Side-chain substitutions in a minibinder against a Chitinimonas thermonuclease family protein

The target is a thermonuclease family protein from Chitinimonas, or possibly one domain of it: MRLAPLLLRLLTTRSWVGRLTALAALTIACWMAWQDQQAPGSVDGQALSGRVTKVADGDTLEVMLADGSTLKVRLAYVDAPESAQPDGTVAGLMLAKQVLGRQVLLDLQGQDKYGRSVAEVRLGEVDIGLAQVQAGHAWHYEQYARGKQAALAYGRYQAAQLMARQQGSGLWGRAGAQAPWDYRQQQRAR

The starting design is a 64-residue minibinder: MSNKEYRKIFITALSISTGMSKEELEEAYKEFVEKTKEGDEIEDNDEYVAYLFDFMTYVIEKLQ

Structure prediction before any mutation:
Amino acid sequence: MRLAPLLLRLLTTRSWVGRLTALAALTIACWMAWQDQQAPGSVDGQALSGRVTKVADGDTLEVMLADGSTLKVRLAYVDAPESAQPDGTVAGLMLAKQVLGRQVLLDLQGQDKYGRSVAEVRLGEVDIGLAQVQAGHAWHYEQYARGKQAALAYGRYQAAQLMARQQGSGLWGRAGAQAPWDYRQQQRAR
Amino acid sequence: MSNKEYRKIFITALSISTGMSKEELEEAYKEFVEKTKEGDEIEDNDEYVAYLFDFMTYVIEKLQ
């Protein structure tokens, strides 16, 4: 478990409620990580490595593998604003700034109904989906994540989103932020 | 670890972090269970711990 991002958030938050939230999440995460170290086992998916060749939006990218083939990758457990939504363009630009042209590790979770590979993506030690949530460039996609995302990771994403909301980061800097799944449902119901 | 043990860990951590008593947090948990219509029926440990993180969010948002 990485503690430094939570400690930095705790030290930089302006709300005492945000500090208490970060402290509670950190305490719980530390306790659970300590228990995990005492028990054998870890959860690994299919791991691949490749270079990011395109970022389509704030949660979708293309990765070229060593064999020259290309995967269209959807970040697991997060949902970025649609390009037509406020902050959708910024979410895509910030993801591209972070990963475009770089070597990443993919932990494949499966495929979605559009044929994209759903994956957790790491740049070195940095969990990219978590980084998008921390910066307010994506939502934690809780309904999909419940029952699929490891409980400790679920907690980290929840805490990151709550802290981003408290700090007004990214999409949280405007009132009345609309989740992308609600936006998509609204567009279908027109 | 059992779901009851996870719940006790979360309530203890919330009590330390927020200053709410464990009794107040137990009442808040009952309210959360009633509101969500879940909790006691979740048997999978990982899913229950995710539910406890949702409870944590509920408590923190109530304090605002």
């Amino acid at each position: 478990m990485r503690l430094a991002p939570l400690l930095l958030r705790l030290l930089t938050t302006r709300s005492w409620v945000g500090r208490l939230t970060a402290l509670a999440a950190l305490t719980i995460a530390c306790w659970m990580a300590w228990q995990d170290q005492q028990a054998p086992g870890s959860v690994d998916g299919q791991a691949l490595s490749g270079r990011v060749t395109k970022v389509a939006d704030g949660d979708t990218l293309e990765v070229m593998l060593a064999d020259g083939s290309t995967l269209k990758v959807r970040l697991a457990y997060v949902d970025a604003p649609e390009s037509a939504q406020p902050d959708g363009t910024v979410a895509g630009l910030m993801l591209a700034k972070q990963v475009l042209g770089r070597q990443v590790l993919l932990d494949l979770q499966g495929q979605d109904k559009y044929g994209r590979s759903v994956a957790e993506v790491r740049l070195g030690e940095v969990d990219i989906g978590l980084a998008q949530v921390q910066a307010g460039h994506a939502w934690h996609y809780e309904q999909y994540a419940r029952g699929k995302q490891a409980a400790l990771a679920y907690g980290r994403y929840q805490a990151a989103q709550l802290m981003a909301r408290q700090q007004g980061s990214g999409l949280w800097g405007r009132a009345g932020a609309q989740a992308p799944w609600d936006y998509r449902q609204q567009q279908r119901a027109r | 670890m059992s779901n009851k043990e996870y719940r006790k860990i979360f309530i203890t951590a919330l009590s330390i972090s927020t200053g709410m008593s464990k009794e107040e947090l137990e009442e808040a948990y009952k309210e959360f269970v009633e509101k969500t219509k879940e909790g006691d029926e979740i048997e999978d440990n990982d899913e229950y711990v995710a539910y406890l993180f949702d409870f944590m969010t509920y408590v923190i948002e109530k304090l605002q």

The site draws on two parts of the target. One is a largely hydrophobic helical stretch from R14 to M32. The other, from E142 to Q166, is more polar and includes helical residues and a loop bearing R146. In the starting design, binder helix 1 lies against the hydrophobic stretch, while helix 3 touches both parts.

None of these binders has been made or assayed, and all structures and binding effects are predictions. Each variant is built on the running best and compared with it.

The first variant is I60V, and it brings a large predicted gain. In helix 3 of the binder, I60 rests against target T21 and L162. Valine keeps both neighbors and also meets target G18. Elsewhere, binder S17 gains a hydrogen bond to T21 and contact with L20, and binder M1 reaches W31, while binder A13 leaves I28. Valine is branched like isoleucine but one carbon smaller, so it may let the helices settle closer while still filling the space between them. I60V is carried forward.

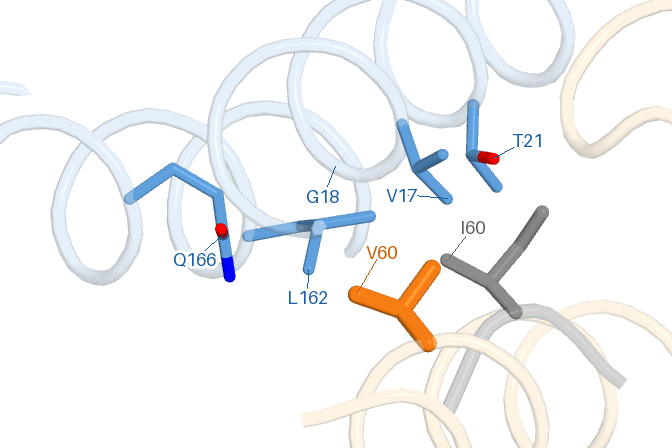
I60V with target V17, G18, T21, L162 and Q166, showing the old side chain in gray, the new one in orange and target residues in blue. Throughout, dashed lines are the polar contacts of just the one model drawn; a bond that most other predictions lack is treated as absent in the text.

With D46F, predicted binding is greatly reduced. Binder D46, in helix 3, lies against target A151. The phenylalanine variant cannot be placed reliably on the target, so its contacts are unknown. One possibility is that a spot suited to a short carboxylate has no room for an aromatic ring. D46 stays.

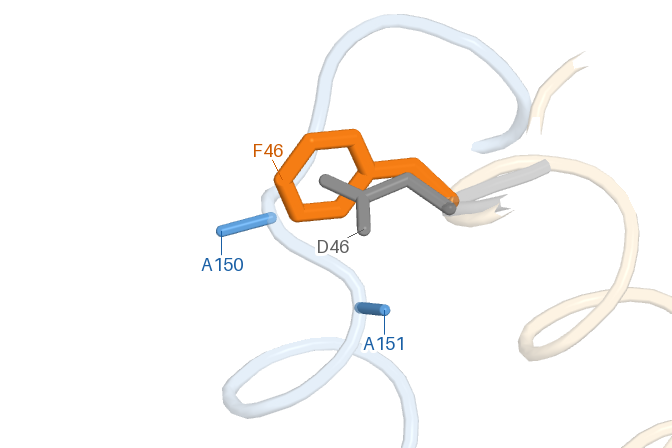
D46F near target A150 and A151, with the variant superimposed on the earlier design's pose.

Q64R, at the binder's C terminus, is predicted to be harmful. Glutamine here forms a hydrogen bond with target Q166, whereas arginine finds no lasting partner. The neutral amide can both donate and accept hydrogen bonds, and probably suits this edge of the site better than a longer, positively charged chain. Q64 is retained.

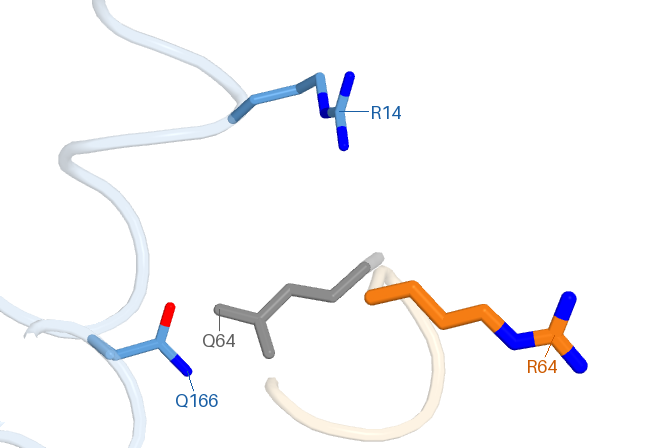
Q64R with target R14 and Q166.

The substitution E38D gives a poorer predicted binder. From a binder loop, E38 forms a salt bridge with target R146. Aspartate has the same charge but is one methylene shorter, and it only grazes the arginine. Binder E47 also loses its salt bridge to R146, while gaining contact with target G147. Reach appears to matter as well as charge, and E38 remains.

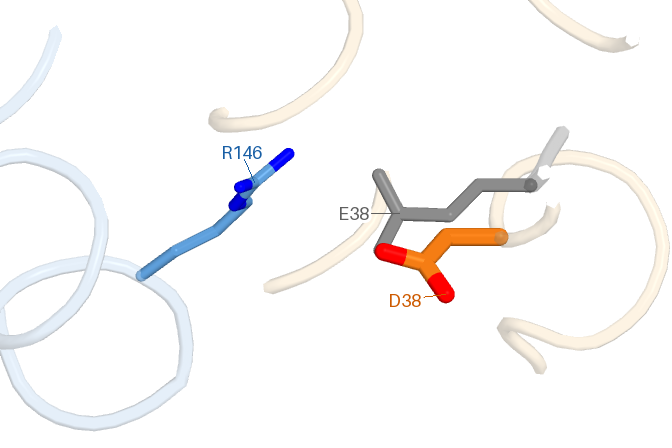
E38D with target R146.

V60A produces a predicted loss. Alanine still touches target T21 and L162 but no longer reaches G18. Binder S17 loses its contact and hydrogen bond with T21, and the salt bridge from binder E47 to R146 disappears. New contacts, from binder A13 to target I28 and from binder L63 to target V17, evidently do not compensate. If isoleucine is a little too large for this space, a lone methyl group seems too small. The running best keeps valine.

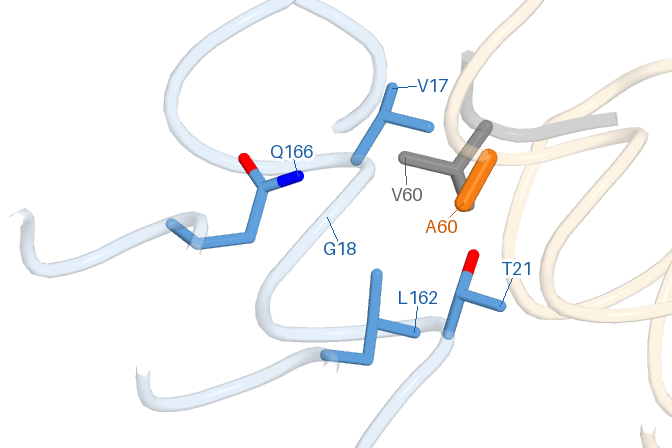
V60A with target V17, G18, T21, L162 and Q166.

For E61D, predicted binding is improved. E61, in binder helix 3, both leans against target R165 and forms a salt bridge with it. Aspartate keeps the salt bridge without the additional packing, and further along the helix binder D46 gains a hydrogen bond to the backbone of target A151. The shorter acid may hold the arginine with less flexibility, or allow the helix to sit a little differently. The same shortening is predicted to be harmful at position 38, so the preferred length seems to depend on the distance to each partner. E61D joins I60V in the running best.

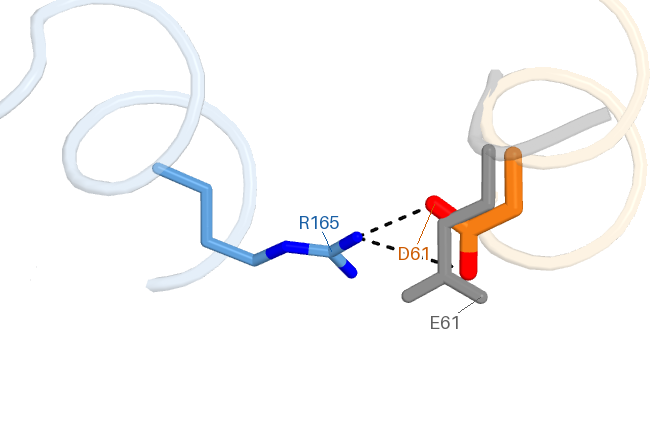
E61D with target R165.

S17A is predicted to be deleterious. In binder helix 1, S17 touches target L20 and T21 and forms a hydrogen bond with the latter. Alanine lacks the hydroxyl and retains only L20. The threonine offers a polar partner within a mostly hydrophobic surface, and serine appears to take advantage of it. The substitution is dropped.

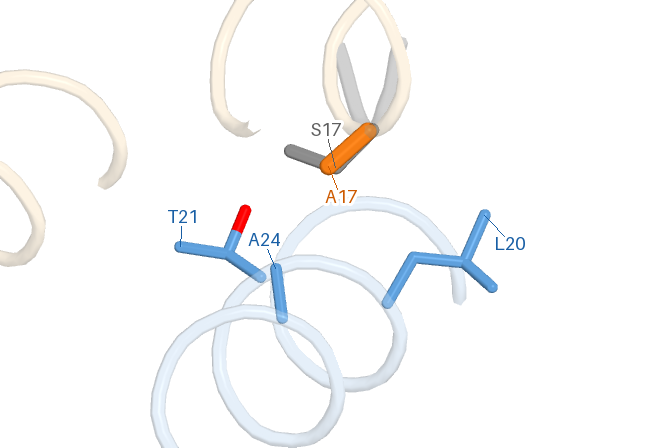
S17A with target L20, T21 and A24.

At the same position, S17Y reduces predicted binding. Tyrosine spreads across target L20, L23, A24 and T27 and makes a hydrogen bond to T27, but it gives up T21. Binder A13 and L63 pick up target I28 and V17, respectively, while binder T18 loses V17 and binder D46 loses its hydrogen bond to A151. Both replacements for serine forfeit T21, which suggests that this close polar contact is worth more than the wider coverage of a ring. S17 stays.

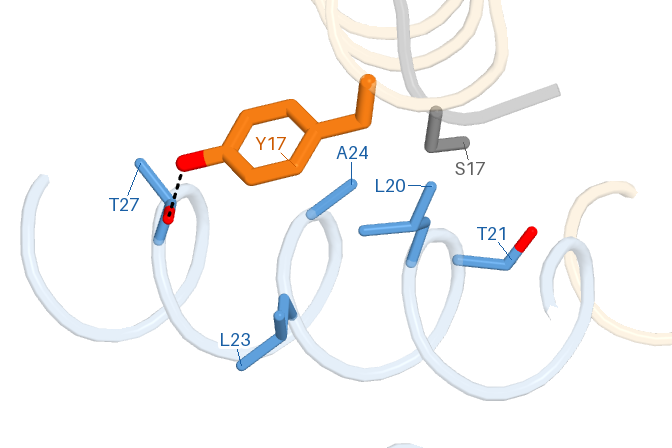
S17Y with target L20, T21, L23, A24 and T27.

F10R leads to a large predicted loss. Binder F10, in helix 1, rests on target I28. With arginine, the model settles on no dependable arrangement of the complex. A flexible, charged chain is probably a poor replacement for a phenyl ring against this hydrophobic surface, and F10 is kept.

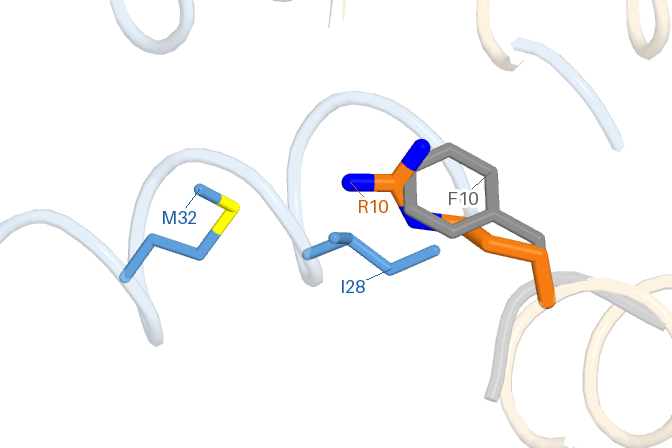
F10R near target I28 and M32, with the variant superimposed on the earlier design's pose.

L14S leaves predicted binding essentially unchanged. Binder L14, also in helix 1, only brushes target T21, and serine makes no consistent contact with the target. The position seems to contribute little to the interface. With no clear advantage to serine, the running best retains leucine.

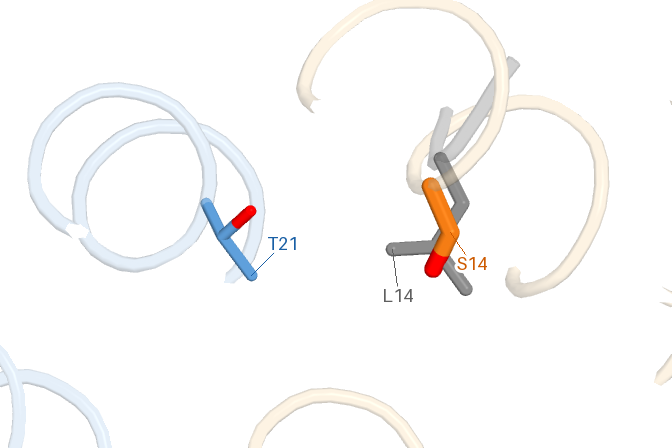
L14S with target T21.

V60S is a much poorer predicted binder. Where valine fits against target G18, T21 and L162, serine makes only glancing contact with these residues and Q166. Binder S17 loses its packing against T21, and binder D46 its hydrogen bond to A151, although binder T57 gains contact with L162 and binder Q64 gains a backbone hydrogen bond with target R14. Being both small and polar, serine probably leaves the space underfilled and its own hydroxyl poorly satisfied. Valine stays.

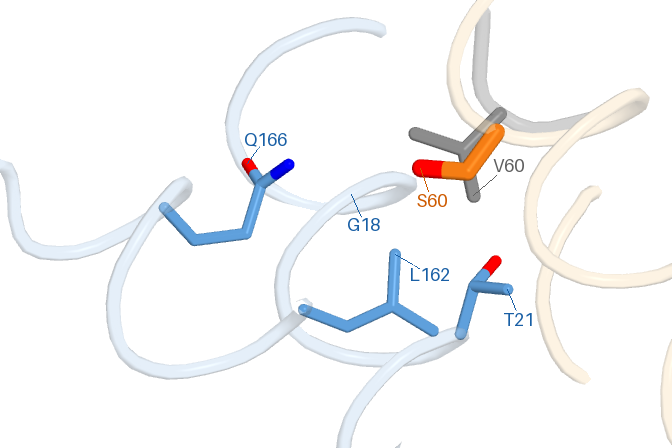
V60S with target G18, T21, L162 and Q166.

The F53Y substitution is predicted to be neutral. From helix 3, binder F53 bridges the two parts of the site, touching target A25, I28 and A29 on one side and Y154, G155 and Q158 on the other. Tyrosine keeps most of this footprint, but trades the packing against I28 and A29 for a hydrogen bond to the A29 backbone. Binder E47 gains contact with G147, and binder D46 loses its hydrogen bond to A151. These changes appear to balance, with either ring able to span the gap. Phenylalanine remains in the running best.

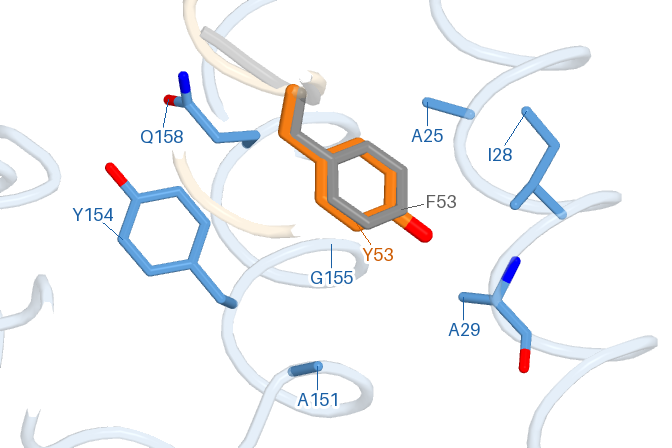
F53Y with target A25, I28, A29, A151, Y154, G155 and Q158.

Under F10W, predicted binding is sharply reduced. Tryptophan keeps the contact with target I28 and adds M32. However, binder F53 and M56 both lose I28, and binder D46 loses its hydrogen bond to A151. The larger ring may wedge helix 3 away from the target. Taken with F10R, this suggests that position 10 needs a hydrophobic group of the right size. F10 is retained.

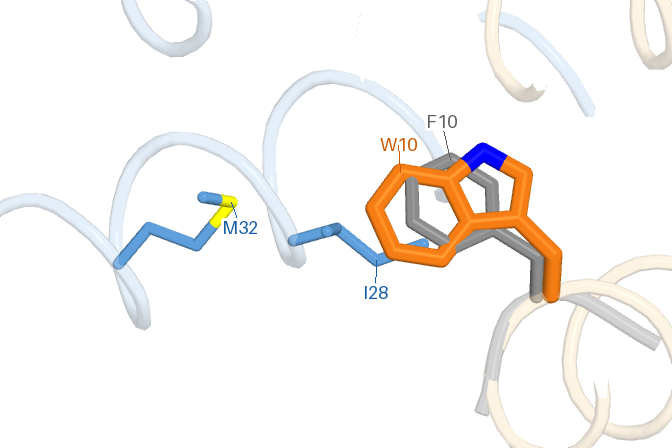
F10W with target I28 and M32.

V60A, now made in the design carrying D61, gives a large predicted loss. Alanine touches only target L162, losing both G18 and T21, and binder S17 no longer nestles against T21. The direction is the same as in the E61 background, supporting the inference that alanine underfills this space. V60 stays.

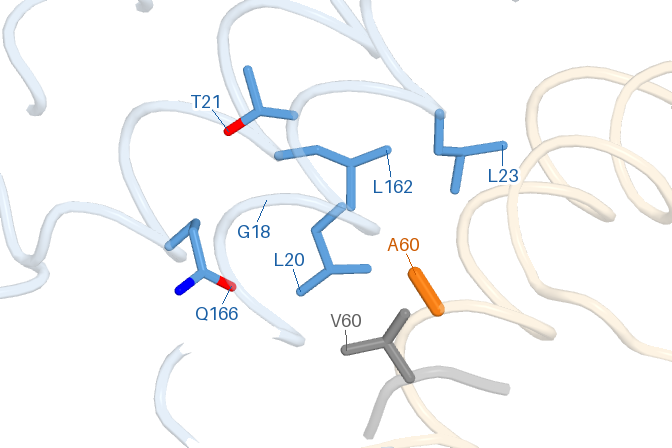
V60A with target G18, L20, T21, L23, L162 and Q166.

A50S is predicted to be beneficial. In binder helix 3, alanine and serine both lie against target Y154, and the only new contact is between binder E47 and target G147. A small hydroxyl may suit the polar surroundings, but it makes no identified hydrogen bond to the target, and the contacts do not really explain the gain. A50S is carried forward.

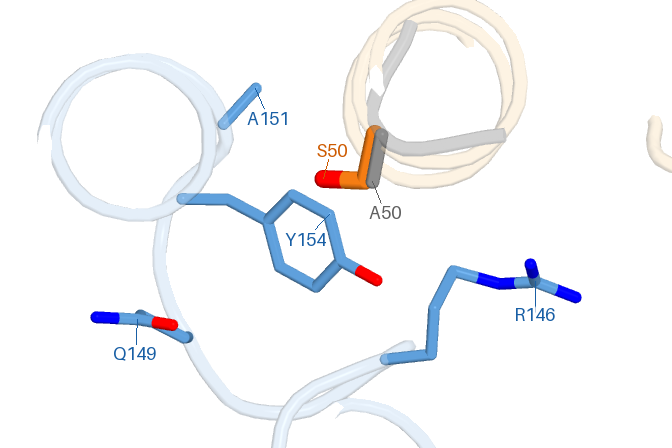
A50S with target R146, Q149, A151 and Y154.

With F53R, predicted binding is greatly reduced. The phenylalanine it replaces touches target A25, I28, Y154, G155 and Q158, and the arginine variant has no trustworthy modelled position on the target. Since tyrosine is tolerated here, the likely problem is putting a charge where an aromatic ring lies between two target surfaces. F53 is kept.

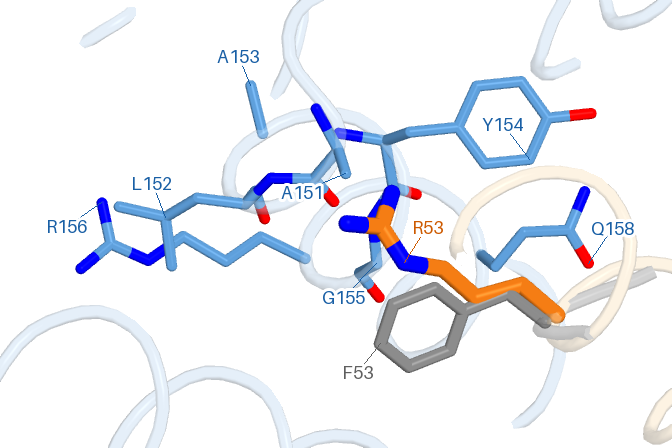
F53R near target A151, L152, A153, Y154, G155, R156 and Q158, with the variant superimposed on the earlier design's pose.

The best design overall is A50S+I60V+E61D. It is a much better predicted binder than the starting design, and its interface is modelled with confidence.

Its sequence is: MSNKEYRKIFITALSISTGMSKEELEEAYKEFVEKTKEGDEIEDNDEYVSYLFDFMTYVVDKLQ

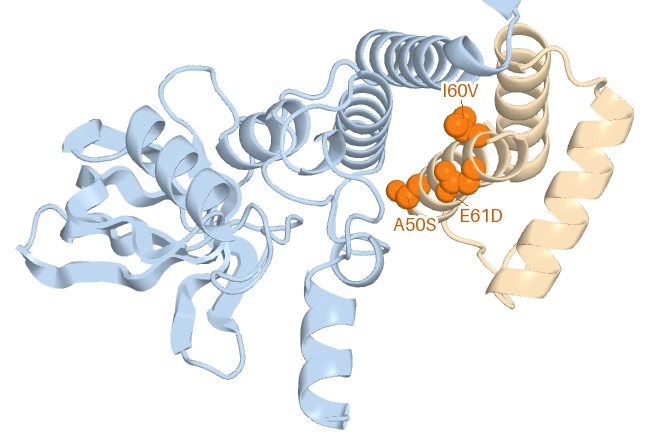
The final complex, with the target in pale blue, the binder in pale orange and the side chains that differ from the start as orange spheres.

For this target, the predictions favor a binder whose helix 3 spans both parts of the site with closely fitted hydrophobic side chains. Position 53 calls for phenylalanine or tyrosine between target A25 and Y154. Position 60 prefers valine against target G18, T21 and L162, over the larger isoleucine or the smaller alanine and serine. In helix 1, phenylalanine at position 10 suits target I28 and serine at position 17 suits target T21, while position 14 tolerates either leucine or serine.

Around this core, the predictions favor polar side chains matched in length to their partners: glutamate at 38 for target R146, aspartate at 61 for R165, and glutamine at 64 for Q166. Aspartate at 46 and serine at 50 suit the surface around target A151 and Y154. Binder E47 and D54 also pair with R146 in the final model, though neither was varied. The changes to avoid are arginine at 10, 53 or 64, a shorter acid at 38, and added bulk at 10, 17 or 46, even where a larger side chain touches more of the target.